# Side-chain swaps in an antibody against a blue copper protein

The target is a blue (type 1) copper domain-containing protein from Gammaproteobacteria: MLRMSLLCLLLATPAVQAANHTVTALSGPFRFEPASLTVQAGDTVTFVNGGGFHNVVSDPGAVTTFRCANGCDGAGGNGDLSNTSWSAVVTFPDAGTAGYHCEAHGGPGTGMAGTITVIDDVLFADDFEAPN

The starting binder is an antibody Fv: VH: QVQLVQSGAEVKKPGASVKVSCKGSGYTFTDYSIHWVRQAPGQRLEWIGEINVDLGETKYNQKFKGRVTLTVDISASTAYMELSSLRSEDTAVYYCARQPTKERGKNPLDIWGQGTLVTVSS VL: DVVMTQSPLSLPVTPGEPASISCRSSQSFGHSLGKRVINWYLQKPGQSPQLLIYGASNRASGVPDRFSGSGSGTDFTLKISRVEAEDVGVYYCMQYLAEPDTFGQGTKVEIK

Structure prediction before any mutation:
């Protein structure tokens, strides 16, 4: 009879769930929309082909490396340029900047290009001496 | 052997709809997109649209948007094209064709169905 | 829409002679992209189209080496080094860089 009352309080809510964001590759003009996007560390971005012959490739020095279209290279997908109705999900675990572009229509910081800015809301003066 | 087998010829009146099927065999159906292309008598080939089989996402030639619907039944390895509000100028042979999504550096329509004649007459 | 213009539209040939078919786009695809987004198809009498050349110059599986493709920018060419009787039909070029995908008018190759 006396076993049930205290268990409910110990099931407090878990850690904040990662958010998903969408970036669409477009033609007329060749662009990513939005071209600049800020996300939290651990969030995902779904890149979607909204029309045309595209992929998404991280710039040299990006905090997250990816090459995607019909899925991503290294994750069982095919990051080659494609005109199919593809989408691909990329996780951004580390704070920093990830520039990216379409290999057909852009390059690092030029043409069909974009930026993911990854922030960490637990920043304390930006110098992370995290316990772990 | 890899093939796409389409449904048989159809005769329709203006204003009706037609639904053409395209069954894939001999390959992994979800590794390809399916395109639809038509050829009216004496005319060039005309692209209608594409469906990504795995995702179910579609793209349409703007000329047909609002009248064409592309769908798939993955369990049956079959793609469908439905064209509504038919007109006499829709009389054509309708083809399905597959496009690889998993092969590096290859994006052609490599295998085509046999074609389906749709005749629209009063 | 990108217009693909083929020349000639009719090409009567004697068996054993070479044939050349040109395809010009209304839009430049650049050097490297043009090679990736241009395909050639043959539609033999009474048949559906079959892939001959992909990426401007790559022969599809089973296509004899008498077929070759070349070109970049706006100008693409299909060559048959020695035409055989089985090569009759209508040849189409295709682009898929810009939506909608578009085809040339076709070149009808026949034995004279």
């Amino acid at each position: 009879m006396l076993r049930m009352s205290l268990l409910c309080l110990l099931l407090a809510t878990p850690a904040v769930q990662a958010a998903n964001h969408t970036v669409t590759a477009l033609s007329g003009p060749f662009r990513f929309e939005p071209a600049s996007l800020t996300v939290q560390a651990g969030d995902t971005v779904t890149f979607v082909n909204g029309g045309g012959f595209h992929n998404v490739v991280s710039d040299p020095g990006a905090v997250t490396t990816f090459r995607c279209a019909n899925g991503c290279d290294g994750a069982g997908g095919n990051g080659d340029l494609s005109n199919t109705s593809w989408s691909a999900v990329v996780t951004f675990p580390d704070a920093g900047t990830a520039g990216y572009h379409c290999e057909a229509h852009g390059g690092p910081g030029t043409g069909m290009a974009g930026t993911i800015t990854v922030i960490d809301d637990v920043l304390f003066a930006d110098d992370f001496e995290a316990p772990n | 052997q890899v093939q796409l087998v389409q449904s048989g010829a159809e005769v329709k009146k203006p204003g009706a709809s037609v639904k053409v099927s395209c069954k894939g065999s001999g390959y992994t159906f979800t590794d390809y997109s399916i395109h639809w292309v038509r050829q009216a008598p004496g005319q060039r080939l005309e692209w209608i649209g594409e469906i990504n089989v795995d995702l179910g996402e579609t793209k349409y030639n703007q000329k047909f948007k609002g009248r064409v619907t592309l769908t798939v039944d993955i369990s049956a390895s079959t793609a469908y094209m439905e064209l509504s509000s038919l007109r006499s100028e829709d009389t054509a042979v309708y083809y399905c064709a597959r496009q690889p999504t998993k092969e590096r550096g290859k994006n052609p329509l490599d295998i085509w169905g046999q074609g389906t004649l749709v005749t629209v007459s009063s | 829409d990108v217009v693909m213009t083929q020349s000639p539209l009719s090409l009567p040939v004697t068996p054993g002679e070479p044939a050349s078919i040109s395809c010009r786009s209304s839009q430049s695809f650049g050097h490297s992209l043009g090679k990736r987004v241009i395909n050639w198809y043959l539609q033999k009498p009474g048949q559906s189209p079959q892939l001959l050349i992909y990426g401007a110059s790559n022969r599809a599986s089973g296509v004899p080496d008498r077929f070759s493709g070349s070109g970049s920018g706006t100008d693409f060419t299909l060559k048959i080094s020695r035409v055989e009787a089985e090569d009759v039909g209508v040849y189409y070029c295709m682009q898929y860089l810009a939506e909608p995908d578009t085809f040339g008018q076709g070149t009808k190759v026949e034995i004279k």

H: and L: mark the binder's heavy and light chains, and target residues have no prefix. Numbering is sequential along each chain. Initially, CDR-H2 lies along Asn83 to Ser87, CDR-H3 meets the polar loop spanning Asn70 to Asp80, and the light chain gathers around Phe53. All structures and outcomes are computed, so experiments could show something different.

## H:Glu50Asp/H:Arg104Tyr

H:Glu50 hydrogen-bonds to Ser85, and H:Arg104 forms a salt bridge with Asp73. What happens with aspartate and tyrosine in their places?

Prediction: Computed binding goes down against the starting design, with no reliable pose. The shorter acid may fall short of Ser85, and tyrosine cannot supply the charge that pairs with Asp73.

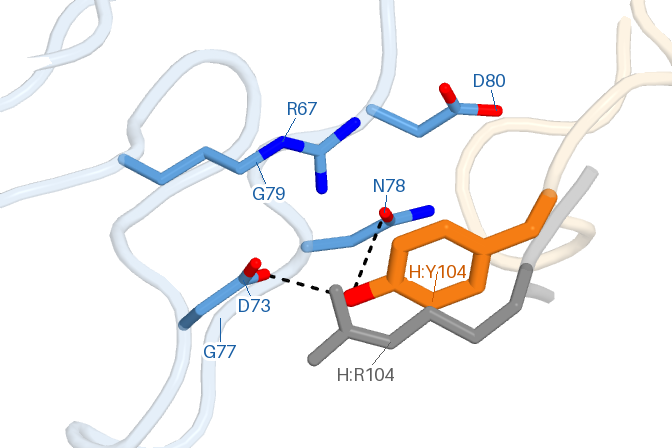
H:Arg104Tyr, with the old side chain gray, the new one orange, and target residues including Arg67, Asp73 and Asn78 blue. Each close-up shows one of several predicted models, with close polar atoms joined by dashes; the text counts only contacts that most of the models share.

## H:His35Ser/L:Glu99Tyr

H:His35 grazes Asn83, while L:Glu99 rests on Gly51 and hydrogen-bonds to the Gly52 backbone. How do serine and tyrosine compare?

Prediction: This design is predicted to bind far worse than the start. Its placement is uncertain, so contacts cannot show which swap is responsible.

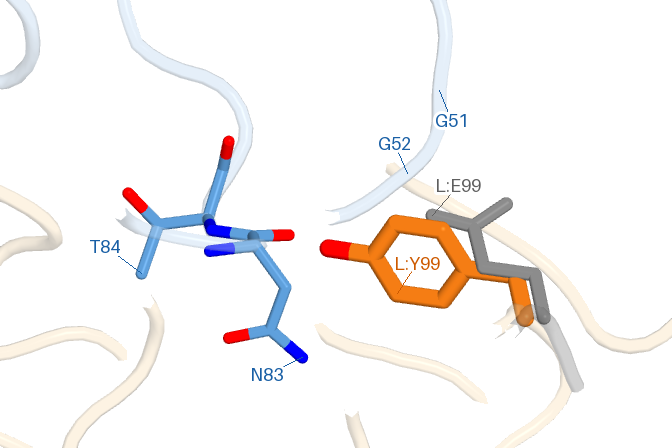
L:Glu99Tyr overlaid on the earlier pose, near Gly51, Gly52 and Asn83.

## H:Glu50Tyr/L:Glu99Tyr

What if tyrosines replace both H:Glu50, which lies against Thr84 and Ser85, and L:Glu99, beside Gly51?

Prediction: A much weaker binder is expected, and no dependable pose emerges. A ring at H:50 may crowd the site and sacrifice the hydrogen bonds to Ser85.

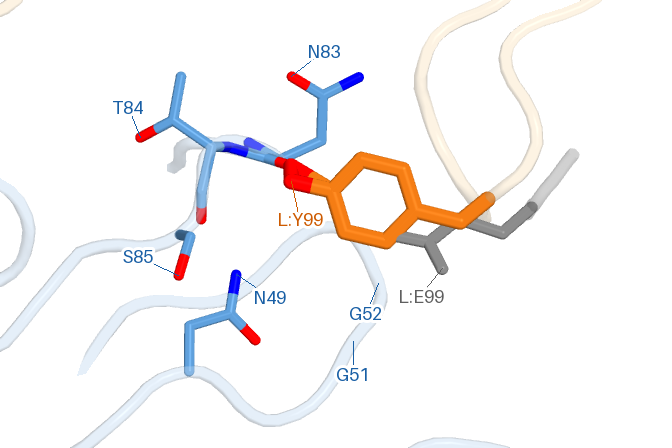
L:Glu99Tyr with Gly51, Gly52 and Asn83 to Ser85.

## H:Asn107Ala/L:Glu99Leu

H:Asn107 sits at the fringe of Phe53, Leu81 and Ser82, and L:Glu99 bonds to Gly52. What follows from nonpolar alanine and leucine?

Prediction: Predicted binding is sharply reduced. Both swaps remove side-chain hydrogen bonding, a possible cause that remains tentative without a settled pose.

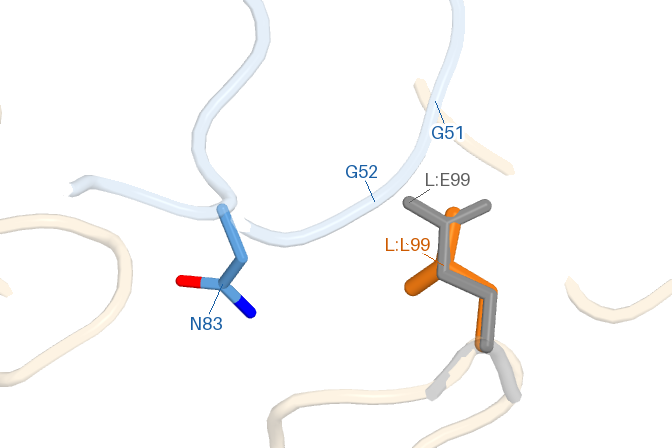
L:Glu99Leu placed on the earlier pose beside Gly51, Gly52 and Asn83.

## H:Glu103Leu/L:Lys35Gly

H:Glu103 hydrogen-bonds to Asn78 through its backbone, and L:Lys35 has no lasting target contact. How do leucine and glycine fare?

Prediction: The pair is predicted to be very damaging, leaving the pose unresolved. The old contacts do not explain this; altered loop shape or flexibility is one possibility.

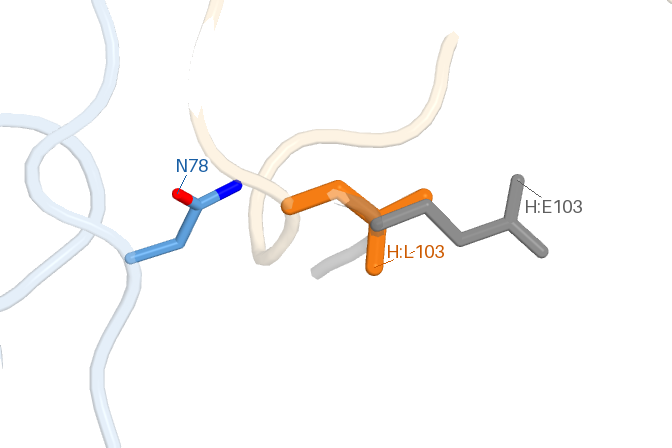
H:Glu103Leu overlaid on the earlier pose next to Asn78.

## H:Gly105Tyr/L:Leu97Ile

The H:Gly105 backbone bonds to Asp80, and L:Leu97 leans on Phe53. What do tyrosine and isoleucine do here?

Prediction: Computed binding goes down steeply, with no trustworthy pose. Tyrosine may not fit where glycine does, and isoleucine, branching nearer the backbone, may meet Phe53 less snugly.

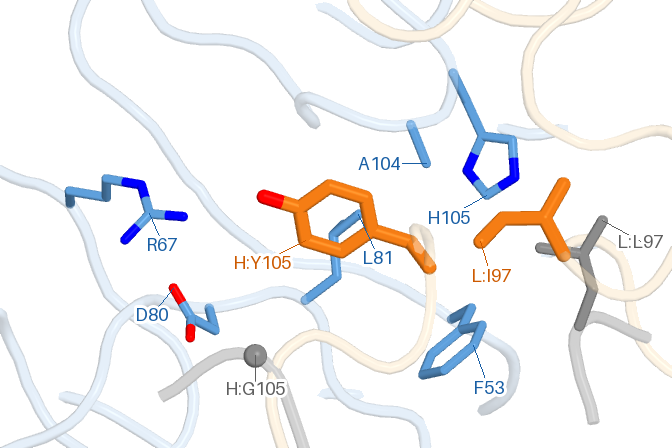
H:Gly105Tyr/L:Leu97Ile with Phe53, Asp80 and Leu81.

## H:Asn52Tyr/H:Thr101Tyr

H:Asn52 hydrogen-bonds to the Ser85 backbone, while H:Thr101 touches Asn70 and bonds to Asn78 through its own backbone. What if both become tyrosine?

Prediction: The design is expected to be a far weaker binder. Its contacts are uncertain, but the rings may be too bulky for sites occupied by small polar residues.

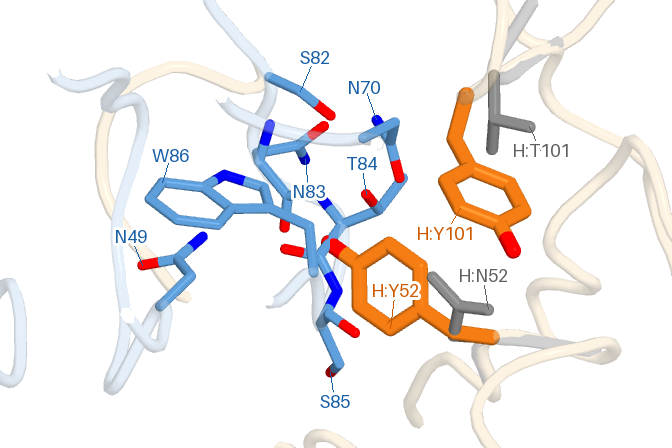
H:Asn52Tyr/H:Thr101Tyr set on the earlier pose, near Asn70, Thr84 and Ser85.

## H:Lys59Ser/L:Leu97Ile

H:Lys59 stretches along Thr84 and Ser85 and bonds to the Asn83 backbone. What if it becomes serine while L:Leu97, against Phe53, becomes isoleucine?

Prediction: Predicted binding is greatly reduced, with no clear pose, and the start remains the working design. Serine probably cannot reach Asn83, though the isoleucine could also be responsible.

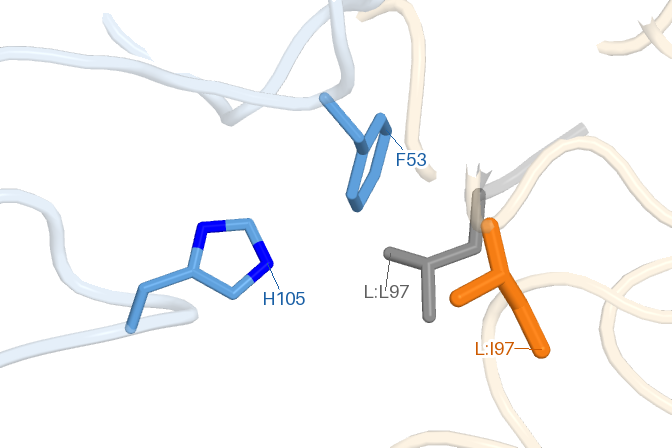
L:Leu97Ile overlaid on the earlier pose with Phe53 and His105.

## H:Glu57Leu/L:Glu99Phe

H:Glu57 only brushes Ser85, and L:Glu99 contacts Gly51 and Gly52. What comes of exchanging these acids for leucine and phenylalanine?

Prediction: This variant is predicted to bind far better and becomes the working design. H:Leu57 settles against Ser85 and Ser87, while L:Phe99 keeps the Gly51 contact without the Gly52 bond. H:Lys59 adds contact with Gly51 and a hydrogen bond to Ser85, and H:Arg104 now touches Asp80.

Nonpolar side chains may cover these uncharged patches more cheaply than acids, which must shed tightly held water. Neither swap can take sole credit. Tyrosine and leucine at L:99 came with other partners and fared poorly, so hydrophobicity there is no guarantee.

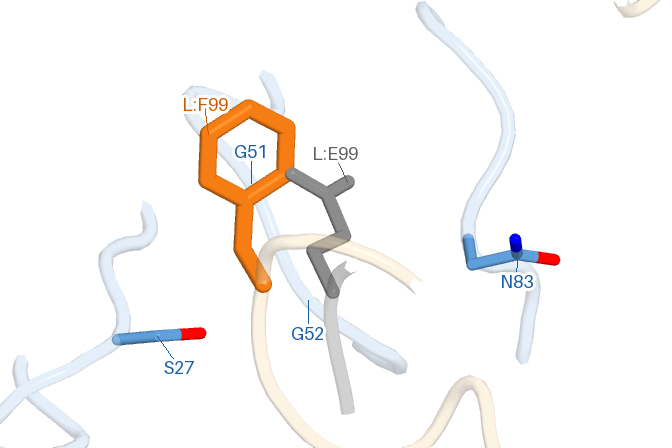
L:Glu99Phe with Ser27, Gly51, Gly52 and Asn83.

## H:Glu103Thr/H:Gly105His

H:Glu103 and H:Gly105 use their backbones to bond to Asn78 and Asp80. How does the working design respond to threonine and histidine?

Prediction: Computed binding goes down markedly, and the pose becomes uncertain. Backbone bonds depend on loop shape, which a branched threonine or the loss of glycine could disturb.

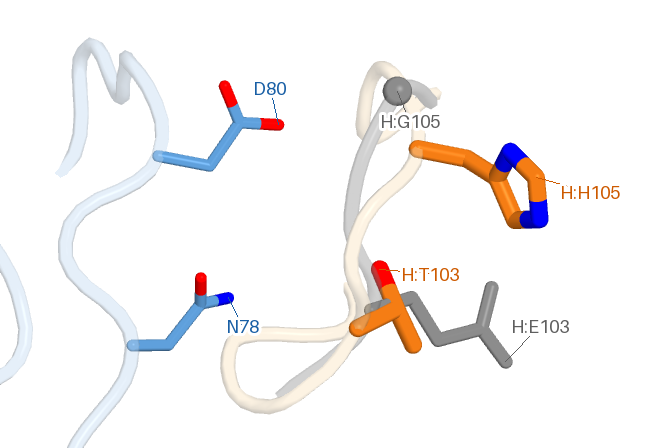
H:Glu103Thr/H:Gly105His placed on the earlier pose beside Asn78 and Asp80.

## L:Gly34Arg/L:Tyr96Ser

L:Gly34 makes no consistent contact, whereas L:Tyr96 lies against Phe53 and Asn83. What if the first grows to arginine and the second shrinks to serine?

Prediction: Predicted binding is improved, and both swaps join the working design. L:Arg34 hydrogen-bonds to the Ala104 backbone and rests on His105. L:Ser96 keeps only the Asn83 contact, but H:Asn107 now meets Phe53 and bonds to the Leu81 backbone. H:Leu57 gains Trp86, while H:Arg104 loses its bond to Gly77.

Arginine's reach may extend the interface, and removing the ring may make room for H:Asn107; their contributions cannot be separated.

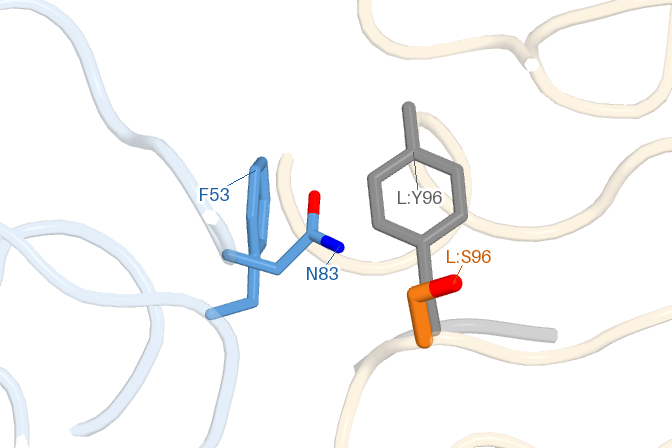
L:Tyr96Ser beside Phe53 and Asn83.

## L:His31Phe/L:Arg36His

L:His31 skims Glu103 and Ala104. L:Arg36 touches Phe53, forms a salt bridge with Asp80 and bonds to the Leu81 backbone. What do phenylalanine and histidine change?

Prediction: Together they are predicted to be highly damaging. L:Phe31 reaches His105, Gly106 and Gly111, but L:His36 holds no stable contact. H:Leu57 loses Trp86 and Ser87, and L:Leu33 loses Leu81. These losses, including the long arginine's interactions, apparently outweigh both the new packing and H:Arg104's added bonds to Gly77, Asn78 and Asp80.

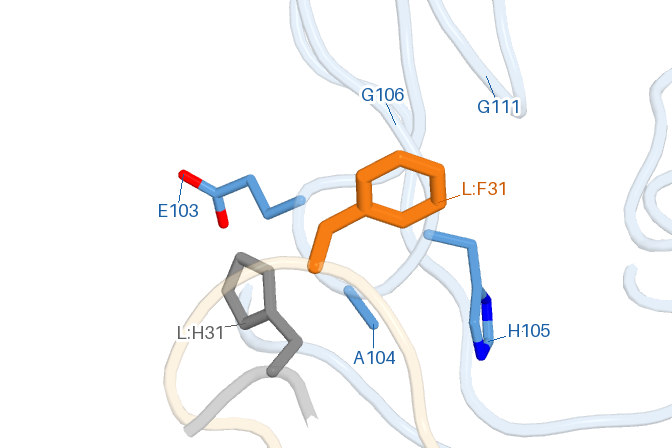
L:His31Phe with Glu103 to Gly106 and Gly111.

## H:Gln99Leu/H:Gly105Asn

H:Gln99 hydrogen-bonds to Asn83 and touches Thr84, and the H:Gly105 backbone engages Asp80. How do leucine and asparagine compare?

Prediction: The design is predicted to bind much worse. H:Leu99 keeps Thr84 but loses the Asn83 bond, and H:Asn105 bonds to the Leu81 backbone instead of Asp80. Despite light-chain gains at Ala104 and Asn83, H:Asn52 and H:Thr101 lose Asn70, and H:Thr101 also loses Asn78. This suggests a shift in the heavy chain's polar network.

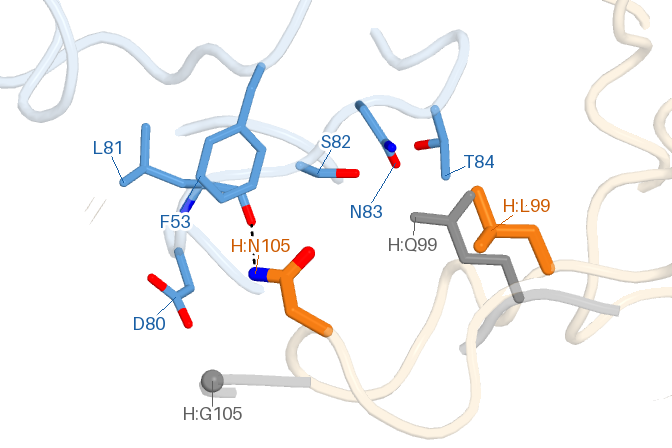
H:Gln99Leu/H:Gly105Asn with Phe53 and Asp80 to Thr84.

## H:Asn52Val/H:Leu55Phe

H:Asn52 bonds to Asn70 and the Ser85 backbone, while H:Leu55 sits against Trp86. What happens with valine and phenylalanine?

Prediction: A much weaker binder is expected. H:Val52 touches Thr84 and Ser85 but makes neither hydrogen bond, H:Phe55 finds no regular partner, and H:Thr101 loses Thr84. Packing seems a poor substitute for the amide's bonds, and the ring may not fit leucine's place.

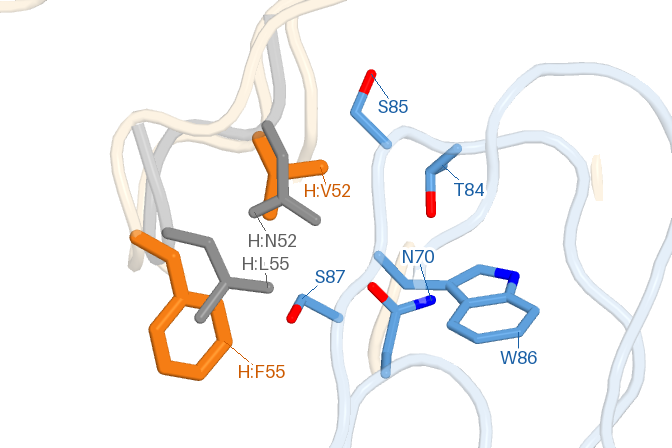
H:Asn52Val/H:Leu55Phe with Asn70 and Thr84 to Ser87.

## H:Gln99Tyr/H:Arg104Leu

H:Gln99 bonds to Asn83. H:Arg104 pairs with Asp73 and lies along Asn78 and Asp80, close to the like-charged Arg67. What do tyrosine and leucine bring?

Prediction: Predicted binding is strongly reduced. H:Tyr99 still bonds to Asn83, while H:Leu104 touches Asp80 and Ser82 without a salt bridge. Some neighbors gain contacts, but H:Ser33 loses Thr84, H:Asn52 loses Asn70 and H:Leu55 loses Trp86. Giving up Asp73 may cost more than escaping Arg67 saves, and tyrosine may displace nearby residues.

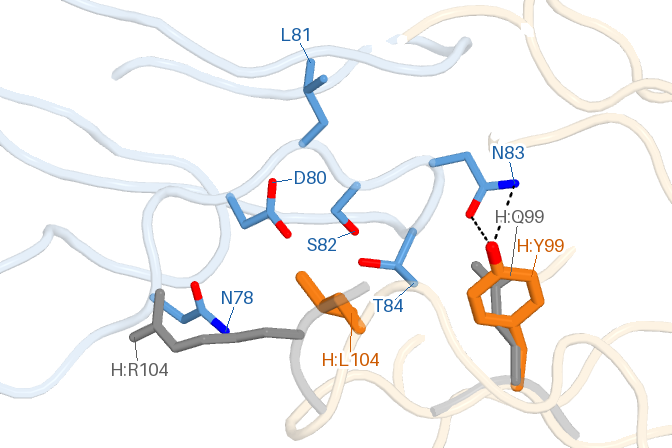
H:Gln99Tyr/H:Arg104Leu near Asn78, Asp80 and Asn83, with the old binder overlaid on the new pose.

## H:Glu50Tyr/H:Thr58Ser

H:Glu50 bonds to the backbone and side chain of Ser85, which H:Thr58 scarcely reaches. What if they become tyrosine and serine?

Prediction: Computed binding goes down substantially, with no credible pose. Replacing the hydrogen-bonding acid with a ring is the likelier cause, although that swap is never made alone.

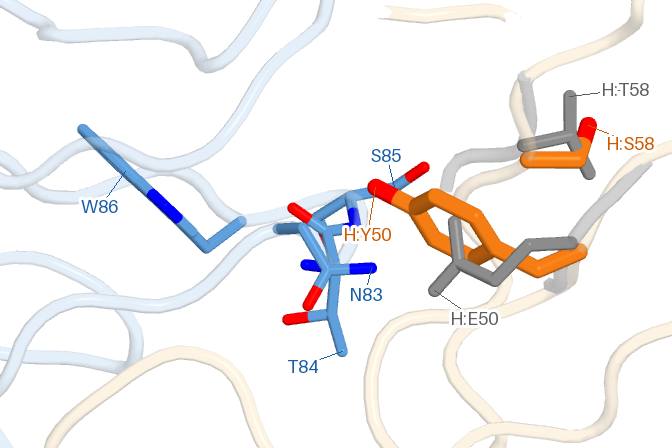
H:Glu50Tyr/H:Thr58Ser set on the earlier pose beside Asn83 to Trp86.

## What does this target want from a binder?

The best design carries H:Glu57Leu/L:Gly34Arg/L:Tyr96Ser/L:Glu99Phe. It is predicted to bind far better than the start, with a confidently modelled interface.

Its sequence is: VH: QVQLVQSGAEVKKPGASVKVSCKGSGYTFTDYSIHWVRQAPGQRLEWIGEINVDLGLTKYNQKFKGRVTLTVDISASTAYMELSSLRSEDTAVYYCARQPTKERGKNPLDIWGQGTLVTVSS VL: DVVMTQSPLSLPVTPGEPASISCRSSQSFGHSLRKRVINWYLQKPGQSPQLLIYGASNRASGVPDRFSGSGSGTDFTLKISRVEAEDVGVYYCMQSLAFPDTFGQGTKVEIK

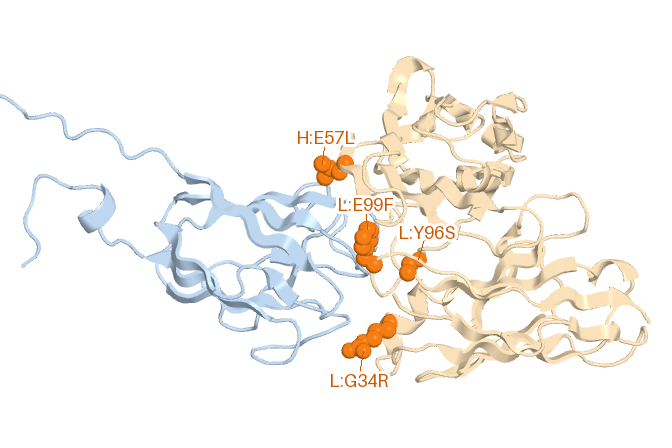
The final complex, with the target pale blue, the binder pale orange and the side chains that differ from the start as orange spheres.

Because the swaps come in pairs, preferences at single positions are inferences. Along Asn83 to Ser85, the predictions favor hydrogen-bonding side chains of suitable reach: H:Glu50, H:Asn52, H:Lys59 and H:Gln99. Beside them, leucines at H:55 and H:57 cover Trp86. The acids Asp73 and Asp80 are best met by H:Arg104 and L:Arg36, while H:Thr101, H:Glu103 and H:Gly105 present backbone groups to Asn78 and Asp80.

Around Phe53, the predictions favor nonpolar packing from L:Val37 and L:Leu97, joined by H:Asn107. They also favor a small L:Ser96 together with a long L:Arg34 reaching Ala104 and His105, and L:Phe99 over Gly51 together with H:Leu57.

They disfavor designs that put aromatic rings into the heavy chain's polar contacts, shorten or remove its hydrogen-bonding side chains, replace H:Gly105, or give up a salt-bridging arginine.